Target, a peptidase: MLSEHFSESEMSCHHCGQLPAGGISGVLLDGLERLRTIVGKPIYVTNAYRCPEHNAAVGGVSNSQHVHGTAADIYVDGMGVWELANICKQIFDGVGEYYGQEFVHVDMRDNGNSTGVYLWDDQE

Starting antibody Fv, numbered sequentially along each chain: VH: QVQLQESGAGLVKPSETLSLTCGVAGGSIRGFYWSWIRQPPGKGLEWIGEISSSGIIDYNPSLKSRVTISVDTSKSQFSLKLSSVTAADTAVYYCARNGYIRDDSTLIDYWGQGTLVTVSS VL: DIQMTQSPSILSASVGDRVTITCRASQSINKFLAWYQQKPGKAPTLVIYDASKLQSGVPSRFSGTESGTEFTLTISSLQPDDFATYYCQQAFDYPWTFGQGTKLEIK

Computed backbone of the complex, before any changes:
Amino acid sequence: MLSEHFSESEMSCHHCGQLPAGGISGVLLDGLERLRTIVGKPIYVTNAYRCPEHNAAVGGVSNSQHVHGTAADIYVDGMGVWELANICKQIFDGVGEYYGQEFVHVDMRDNGNSTGVYLWDDQE
Amino acid sequence: QVQLQESGAGLVKPSETLSLTCGVAGGSIRGFYWSWIRQPPGKGLEWIGEISSSGIIDYNPSLKSRVTISVDTSKSQFSLKLSSVTAADTAVYYCARNGYIRDDSTLIDYWGQGTLVTVSS
Amino acid sequence: DIQMTQSPSILSASVGDRVTITCRASQSINKFLAWYQQKPGKAPTLVIYDASKLQSGVPSRFSGTESGTEFTLTISSLQPDDFATYYCQQAFDYPWTFGQGTKLEIK
């Protein structure tokens, strides 16, 4: 277990089965544990680390936070994207709202030091 | 509105180190990647490398052995050092912002004015 | 490294012409292609990102399209302000690389 509620397996790349060389960001894991406490329900991780090869294969941007182990795509059963994202804005540096795929992207691009959240959605 | 300003010596002797600083005003340095790009006179653009405010770095492999990029978030600055310069390093040097707000898109949306650095024997 | 090949190197055209500039990637780069405009003595400015998305403040006569590894910048009716050098750039995989440029000059 990387933290109390988050395993190596769920944070690992879906294609290579590995974690990034420097491991998953501790600041990201702390943010996810804090979110877990606030929502009081399991947080499901659909995607976390993507190795460079997998990231390219799924059409990710070359400098994606997923490539650096600083991002996770998440959902919580019984919570809509808007509701989950509003809580995430209080914790994470970056928050992406993906209504079409029903997940929230969270990242710690500033190591938890952001002065405001970097917010976007898929409805552009 | 974000503004970028390169500063540093415009003349560097061969074998010495080129050193530039980019000041970031009108916006936060946090949450973006910050790039150095150069253009030899009358020629095309070459990406040198970039750094995030959290210290994630990538360099052009062609320059990696000679280049160091750093960031000082408290001063809203990032910098370039290129060691062991030759006449081939004479170029206009640009600092630039990667407008990476969205983790599903990438673009360089703000560029500094550029500063000419001449390597003269 | 991903090589970006622009054509033509120089394009002569008149005001009102429809012009097309092509950029070809040495491998698939998905949609991660940007177009920049550069006027003499000035920094480049962003025109198109993600192959087809128009940057804010850029006139609608500019458009971008993608077909496989070939990307096209089109100016539907050339204006005097559009005479410049144009660069494509891929941001799919490091190192980020630019095409060699297309100089669009008055005929």

All structures and binding outcomes described here are computed predictions, and none comes from an assay.

Candidate 1, VH I56V + VH S105R, is predicted to bind more weakly than the starting design. In the starting model, VH I56 in CDR-H2 rests against target H68, while VH S105 in CDR-H3 has no consistent partner. The edited Fv cannot be placed reliably on the target, so contacts do not show which edit is responsible. The starting design remains the incumbent.

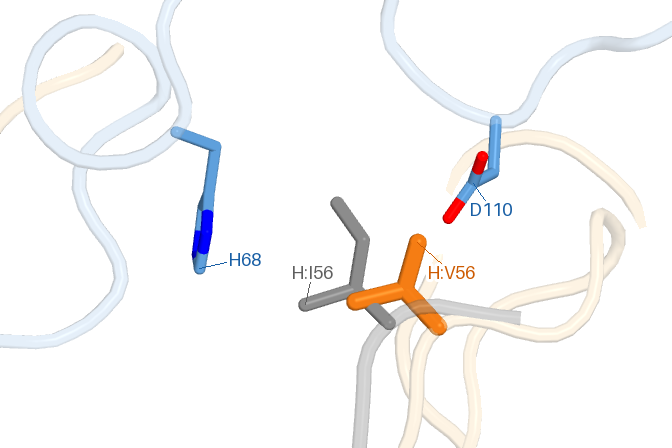
VH I56V with target H68 and D110, showing the old side chain in gray, the new one in orange and target residues in blue. These views use one predicted model apiece and draw its polar contacts as dashes; the text follows the consensus of the predictions, so the two can differ.

Candidate 2, VH R102T + VL Y94V, is inferior by the score and is dropped. VH R102 in CDR-H3 lies against target W120 and hydrogen-bonds to the backbone of target D121, and VL Y94 in CDR-L3 contacts target N63. Both replacements are shorter and may fail to reach these partners, but the modelled complex is too uncertain to confirm this.

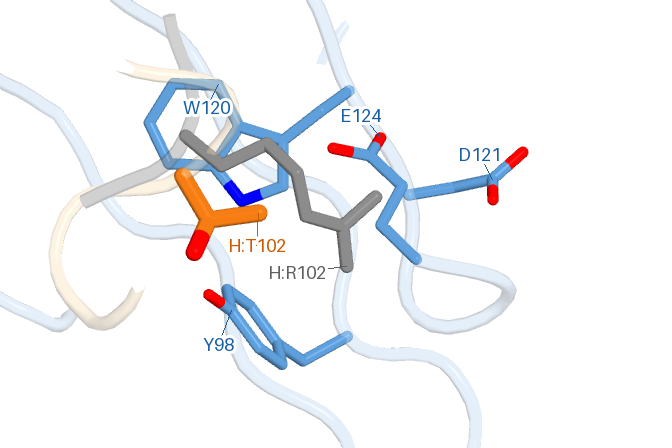
VH R102T with target Y98, W120, D121 and E124.

Candidate 3, VL F32H, is predicted to bind much more tightly. In CDR-L1, histidine preserves the contact that phenylalanine makes with target V61 and adds a hydrogen bond to the backbone of target G59. Nearby, VL N30 gains packing against that glycine, and the VL F92 backbone gains a hydrogen bond to target S62. A smaller, polar ring probably suits this glycine-rich loop because it can engage exposed peptide groups while still packing. This candidate becomes the incumbent.

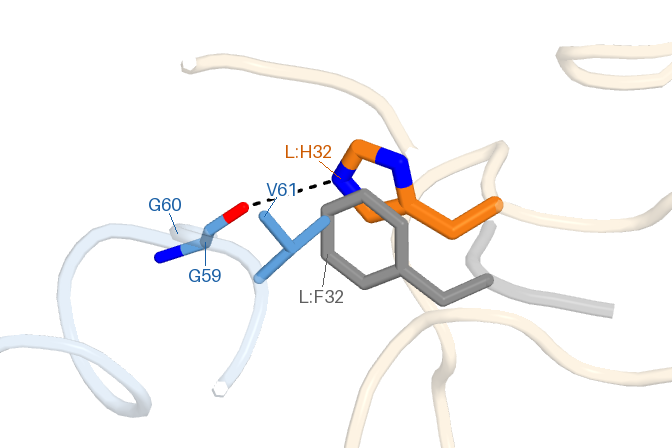
VL F32H with target G59, G60 and V61.

Candidate 4, VH I101L, is predicted to be neutral. Either residue at this CDR-H3 position packs against target Y118 and hydrogen-bonds through its own backbone to target R109. Since the bond uses the main chain and the two side chains are hydrophobic isomers, the exchange plausibly disturbs little. The incumbent keeps isoleucine.

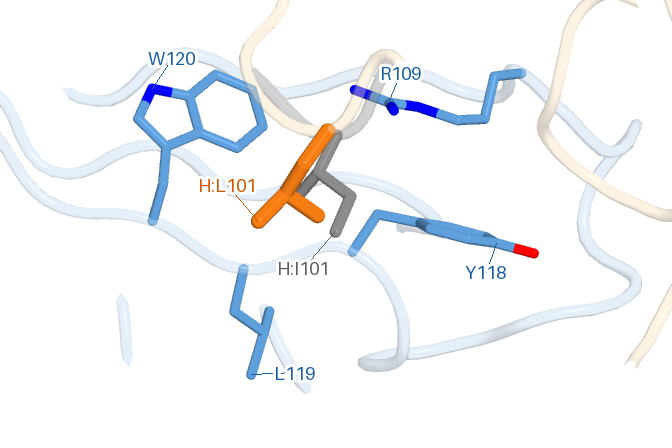
VH I101L with target R109, Y118, L119 and W120.

Candidate 5 carries VH R102W, which is predicted to be deleterious. Tryptophan still meets target W120 but lacks the arginine's hydrogen bond to the target D121 backbone. Its neighbours also lose packing, VH I101 with target Y118 and VH D103 with target Q65. The bulky ring may shift CDR-H3, at a cost that outweighs a new hydrogen bond from VH S53 to target D110 and the separation of VH D103 from the like-charged target D107. Arginine is retained.

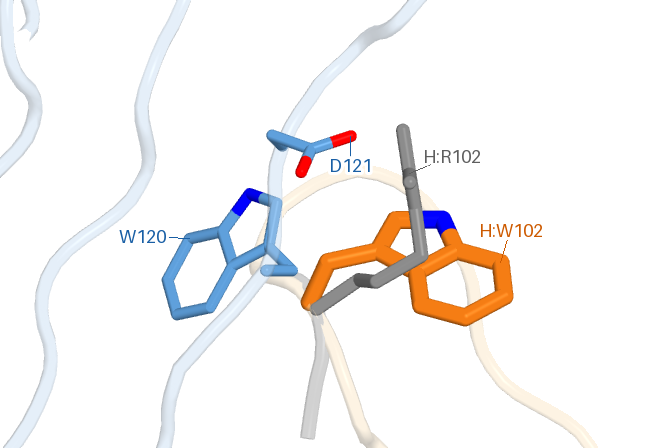
VH R102W with target W120 and D121.

Candidate 6, VH I56L, is about level with the incumbent by the score. Leucine takes over the contact with target H68, suggesting that this site tolerates a change in branching. Elsewhere, VL N30 loses its packing against target G59 at no evident cost. The edit is not carried forward.

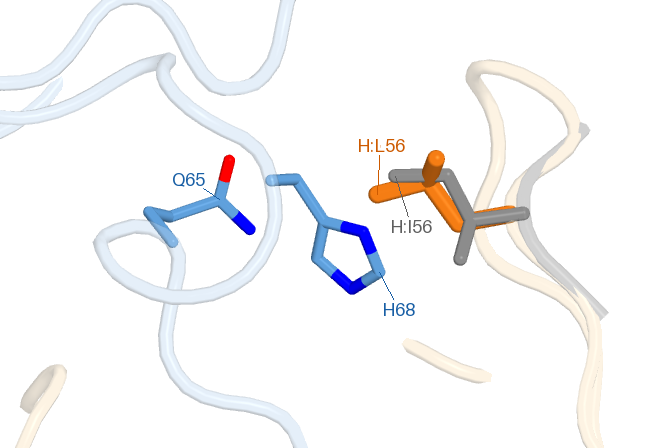
VH I56L with target Q65 and H68.

For candidate 7, VL F92Y, the prediction is much weaker binding. The CDR-L3 phenylalanine covers target A56, G59 and G60, where a helix gives way to a loop. Tyrosine hydrogen-bonds to the target A56 backbone and preserves the main-chain bonds to target S62, but now packs only against target G59. VL N30 also loses packing there. Accommodating the hydroxyl probably displaces the ring from a close fit. New links from VH S53 to target D110 and from VL K53 to target E124 do not compensate, and the incumbent stands.

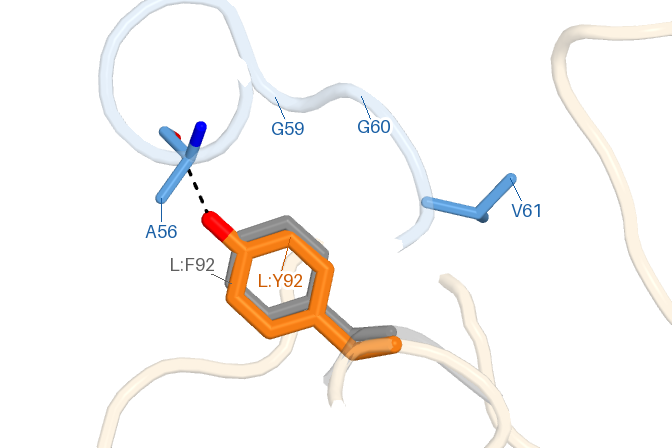
VL F92Y with target A56, G59, G60 and V61.

Candidate 8, VL A91W, is predicted to be strongly deleterious and is discarded. The CDR-L3 alanine only grazes target V61, and with tryptophan no dependable binding arrangement emerges. The large ring may crowd the neighbouring antibody loops, although there are no contacts from which to check this.

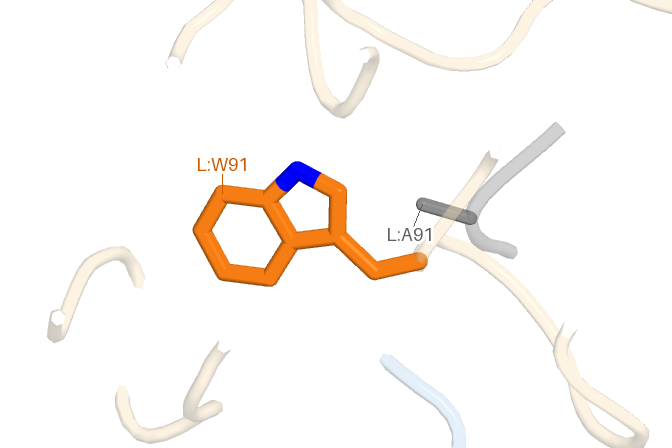
VL A91W, with no target residue close enough to be drawn.

Candidate 9, VL N30Y, is superior by the score. The CDR-L1 asparagine packs against target G59 and hydrogen-bonds to its backbone. Tyrosine keeps the packing and bonds instead to the backbone of target A57, in the adjoining helix. Its flat ring may cover the glycine better while carrying a hydrogen-bonding group further along the surface. The new incumbent contains VL N30Y + VL F32H.

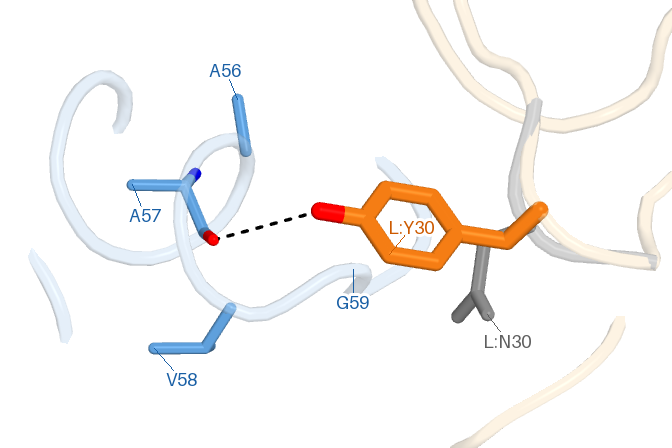
VL N30Y with target A56, A57, V58 and G59.

Candidate 10, VH G31I, is predicted to bind more weakly. The CDR-H1 glycine makes only marginal contact with target R109 and Y118, whereas isoleucine packs against the latter. That added contact does not explain the outcome. One possibility is that a branched side chain strains the loop in this setting. The incumbent is unchanged.

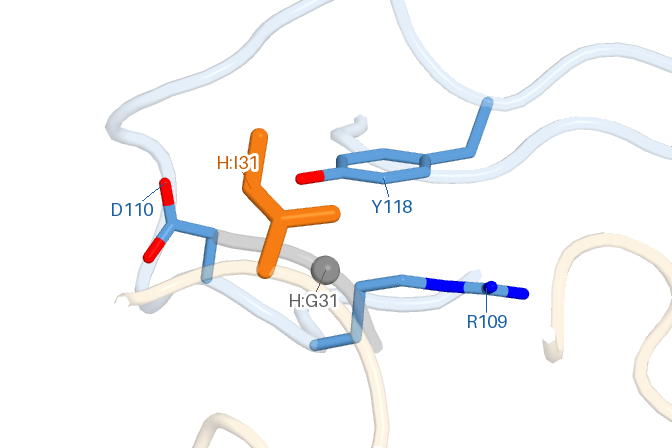
VH G31I with target R109, D110 and Y118.

Candidate 11, VH R102S + VL Y94V, is inferior by the score and is set aside. Serine still touches target W120 but gives up the hydrogen bond to the target D121 backbone and the salt bridge that arginine makes with target E124 in this incumbent. Valine keeps the main-chain bond to target S62 but loses packing against target S62 and N63. Shortening either side chain could account for the decline, which occurs despite a new salt bridge between VH D103 and target R50.

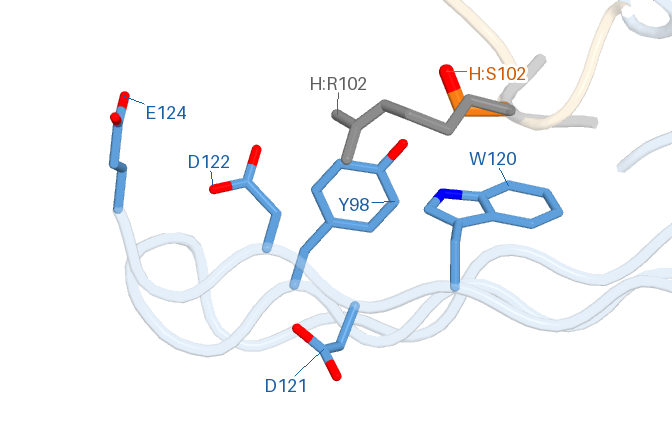
VH R102S with target Y98, W120, D121, D122 and E124.

In candidate 12, VH D104L is predicted to be strongly deleterious. The CDR-H3 aspartate hydrogen-bonds to target Y98, whereas leucine merely brushes target R50, G60 and V61. VH R102 also loses its bond to target D121. VH D103 stops packing against target Q65, moves clear of target D107 and pairs with target R50, while VH E50 gains a bond to target N63. These shifts suggest that the aspartate helps to position the loop, and it is kept.

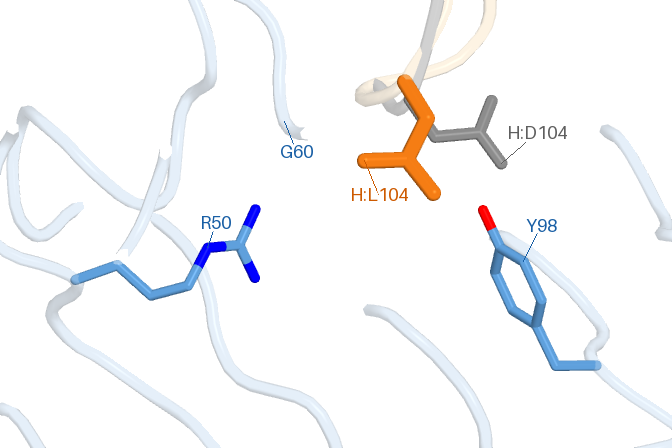
VH D104L with target R50, G60 and Y98.

Candidate 13, VL F92R + VL Y94P, is predicted to bind far more weakly and is rejected. In the incumbent, these two aromatic residues cover target A56, G59, G60, S62 and N63, and both bond through their backbones to target S62. The candidate yields no trustworthy model of the complex. Arginine may replace the ring poorly and proline may distort CDR-L3, but their effects cannot be separated.

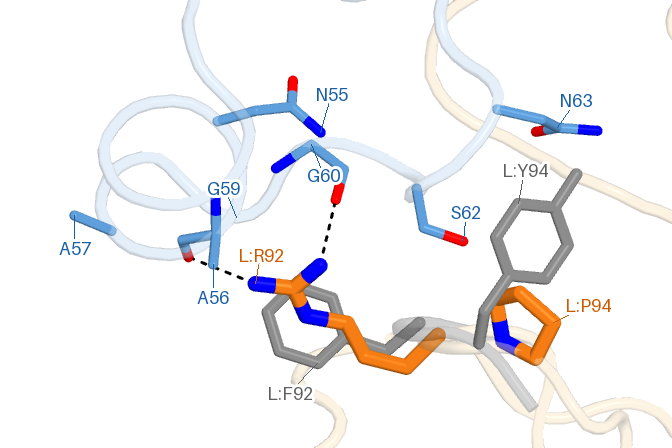
VL F92R + VL Y94P with target N55, A56, A57, G59, G60, S62 and N63.

Candidate 14, VH G31I + VH T106N, is predicted to be beneficial and becomes the incumbent. Isoleucine replaces the glycine's marginal contacts with packing against both target V117 and Y118. In CDR-H3, asparagine hydrogen-bonds to target N63, as threonine does. Further bonds appear from VH S54 to the target R109 backbone and from VH Y100 to target Q65. Because VH G31I alone is predicted to be deleterious in the same background, VH T106N makes the difference here, perhaps by adjusting how the VH loops sit. Whether it would help on its own is untested.

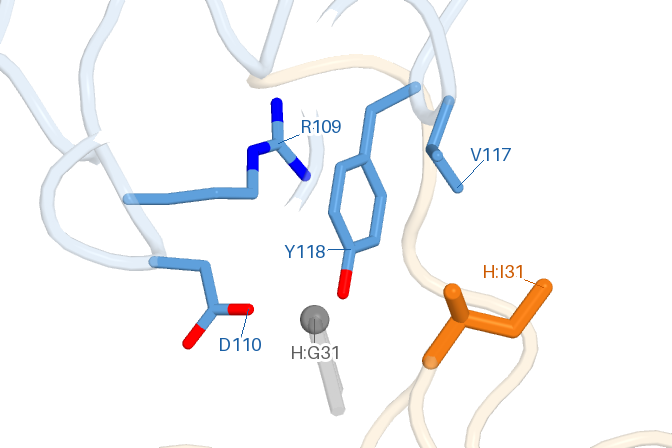
VH G31I with target R109, D110, V117 and Y118.

Candidate 14 is the best design overall, combining VH G31I + VH T106N + VL N30Y + VL F32H. It is far superior to the starting design by the score, and its interface is modelled with confidence.

Final sequence: VH: QVQLQESGAGLVKPSETLSLTCGVAGGSIRIFYWSWIRQPPGKGLEWIGEISSSGIIDYNPSLKSRVTISVDTSKSQFSLKLSSVTAADTAVYYCARNGYIRDDSNLIDYWGQGTLVTVSS VL: DIQMTQSPSILSASVGDRVTITCRASQSIYKHLAWYQQKPGKAPTLVIYDASKLQSGVPSRFSGTESGTEFTLTISSLQPDDFATYYCQQAFDYPWTFGQGTKLEIK

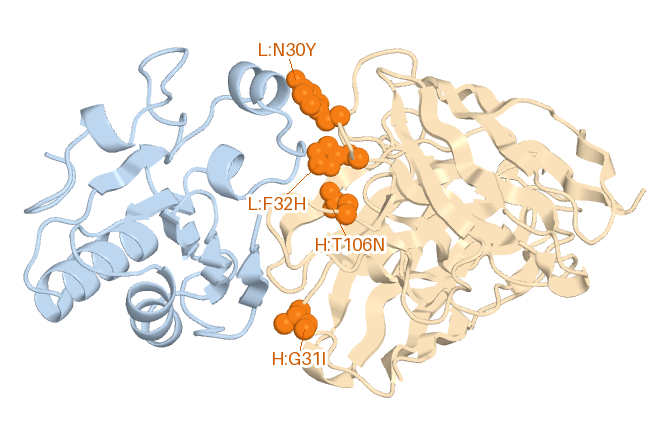
The final complex, with the target in pale blue, the binder in pale orange and side chains that differ from the start as orange spheres.

The predictions favor a binder that covers target A56 to N63 with rings and hydrogen-bonds to the exposed backbone. This means tyrosine at VL 30, histidine at VL 32 and phenylalanine at VL 92, with VL Y94 and VL W96 against target N63. CDR-H3 carries much of the remaining interface. VH Y100, D103 and N106 supply hydrogen bonds along target N63 to Q65, while a long, positively charged arginine at VH 102 reaches target W120 and the acidic residues after it. Aspartate is strongly preferred to leucine at VH 104, although its bond to target Y98 is not among the final contacts. Isoleucine and leucine serve about equally at VH 56 and VH 101, and isoleucine at VH 31 is favored only alongside VH N106.

The predictions disfavor tryptophan at VL 91 or VH 102, an added hydroxyl at VL 92, and the paired edits that remove VL Y94 together with VH R102 or VL F92. Along the target's glycine-rich loop, they favor a new hydrogen bond when the existing packing survives it.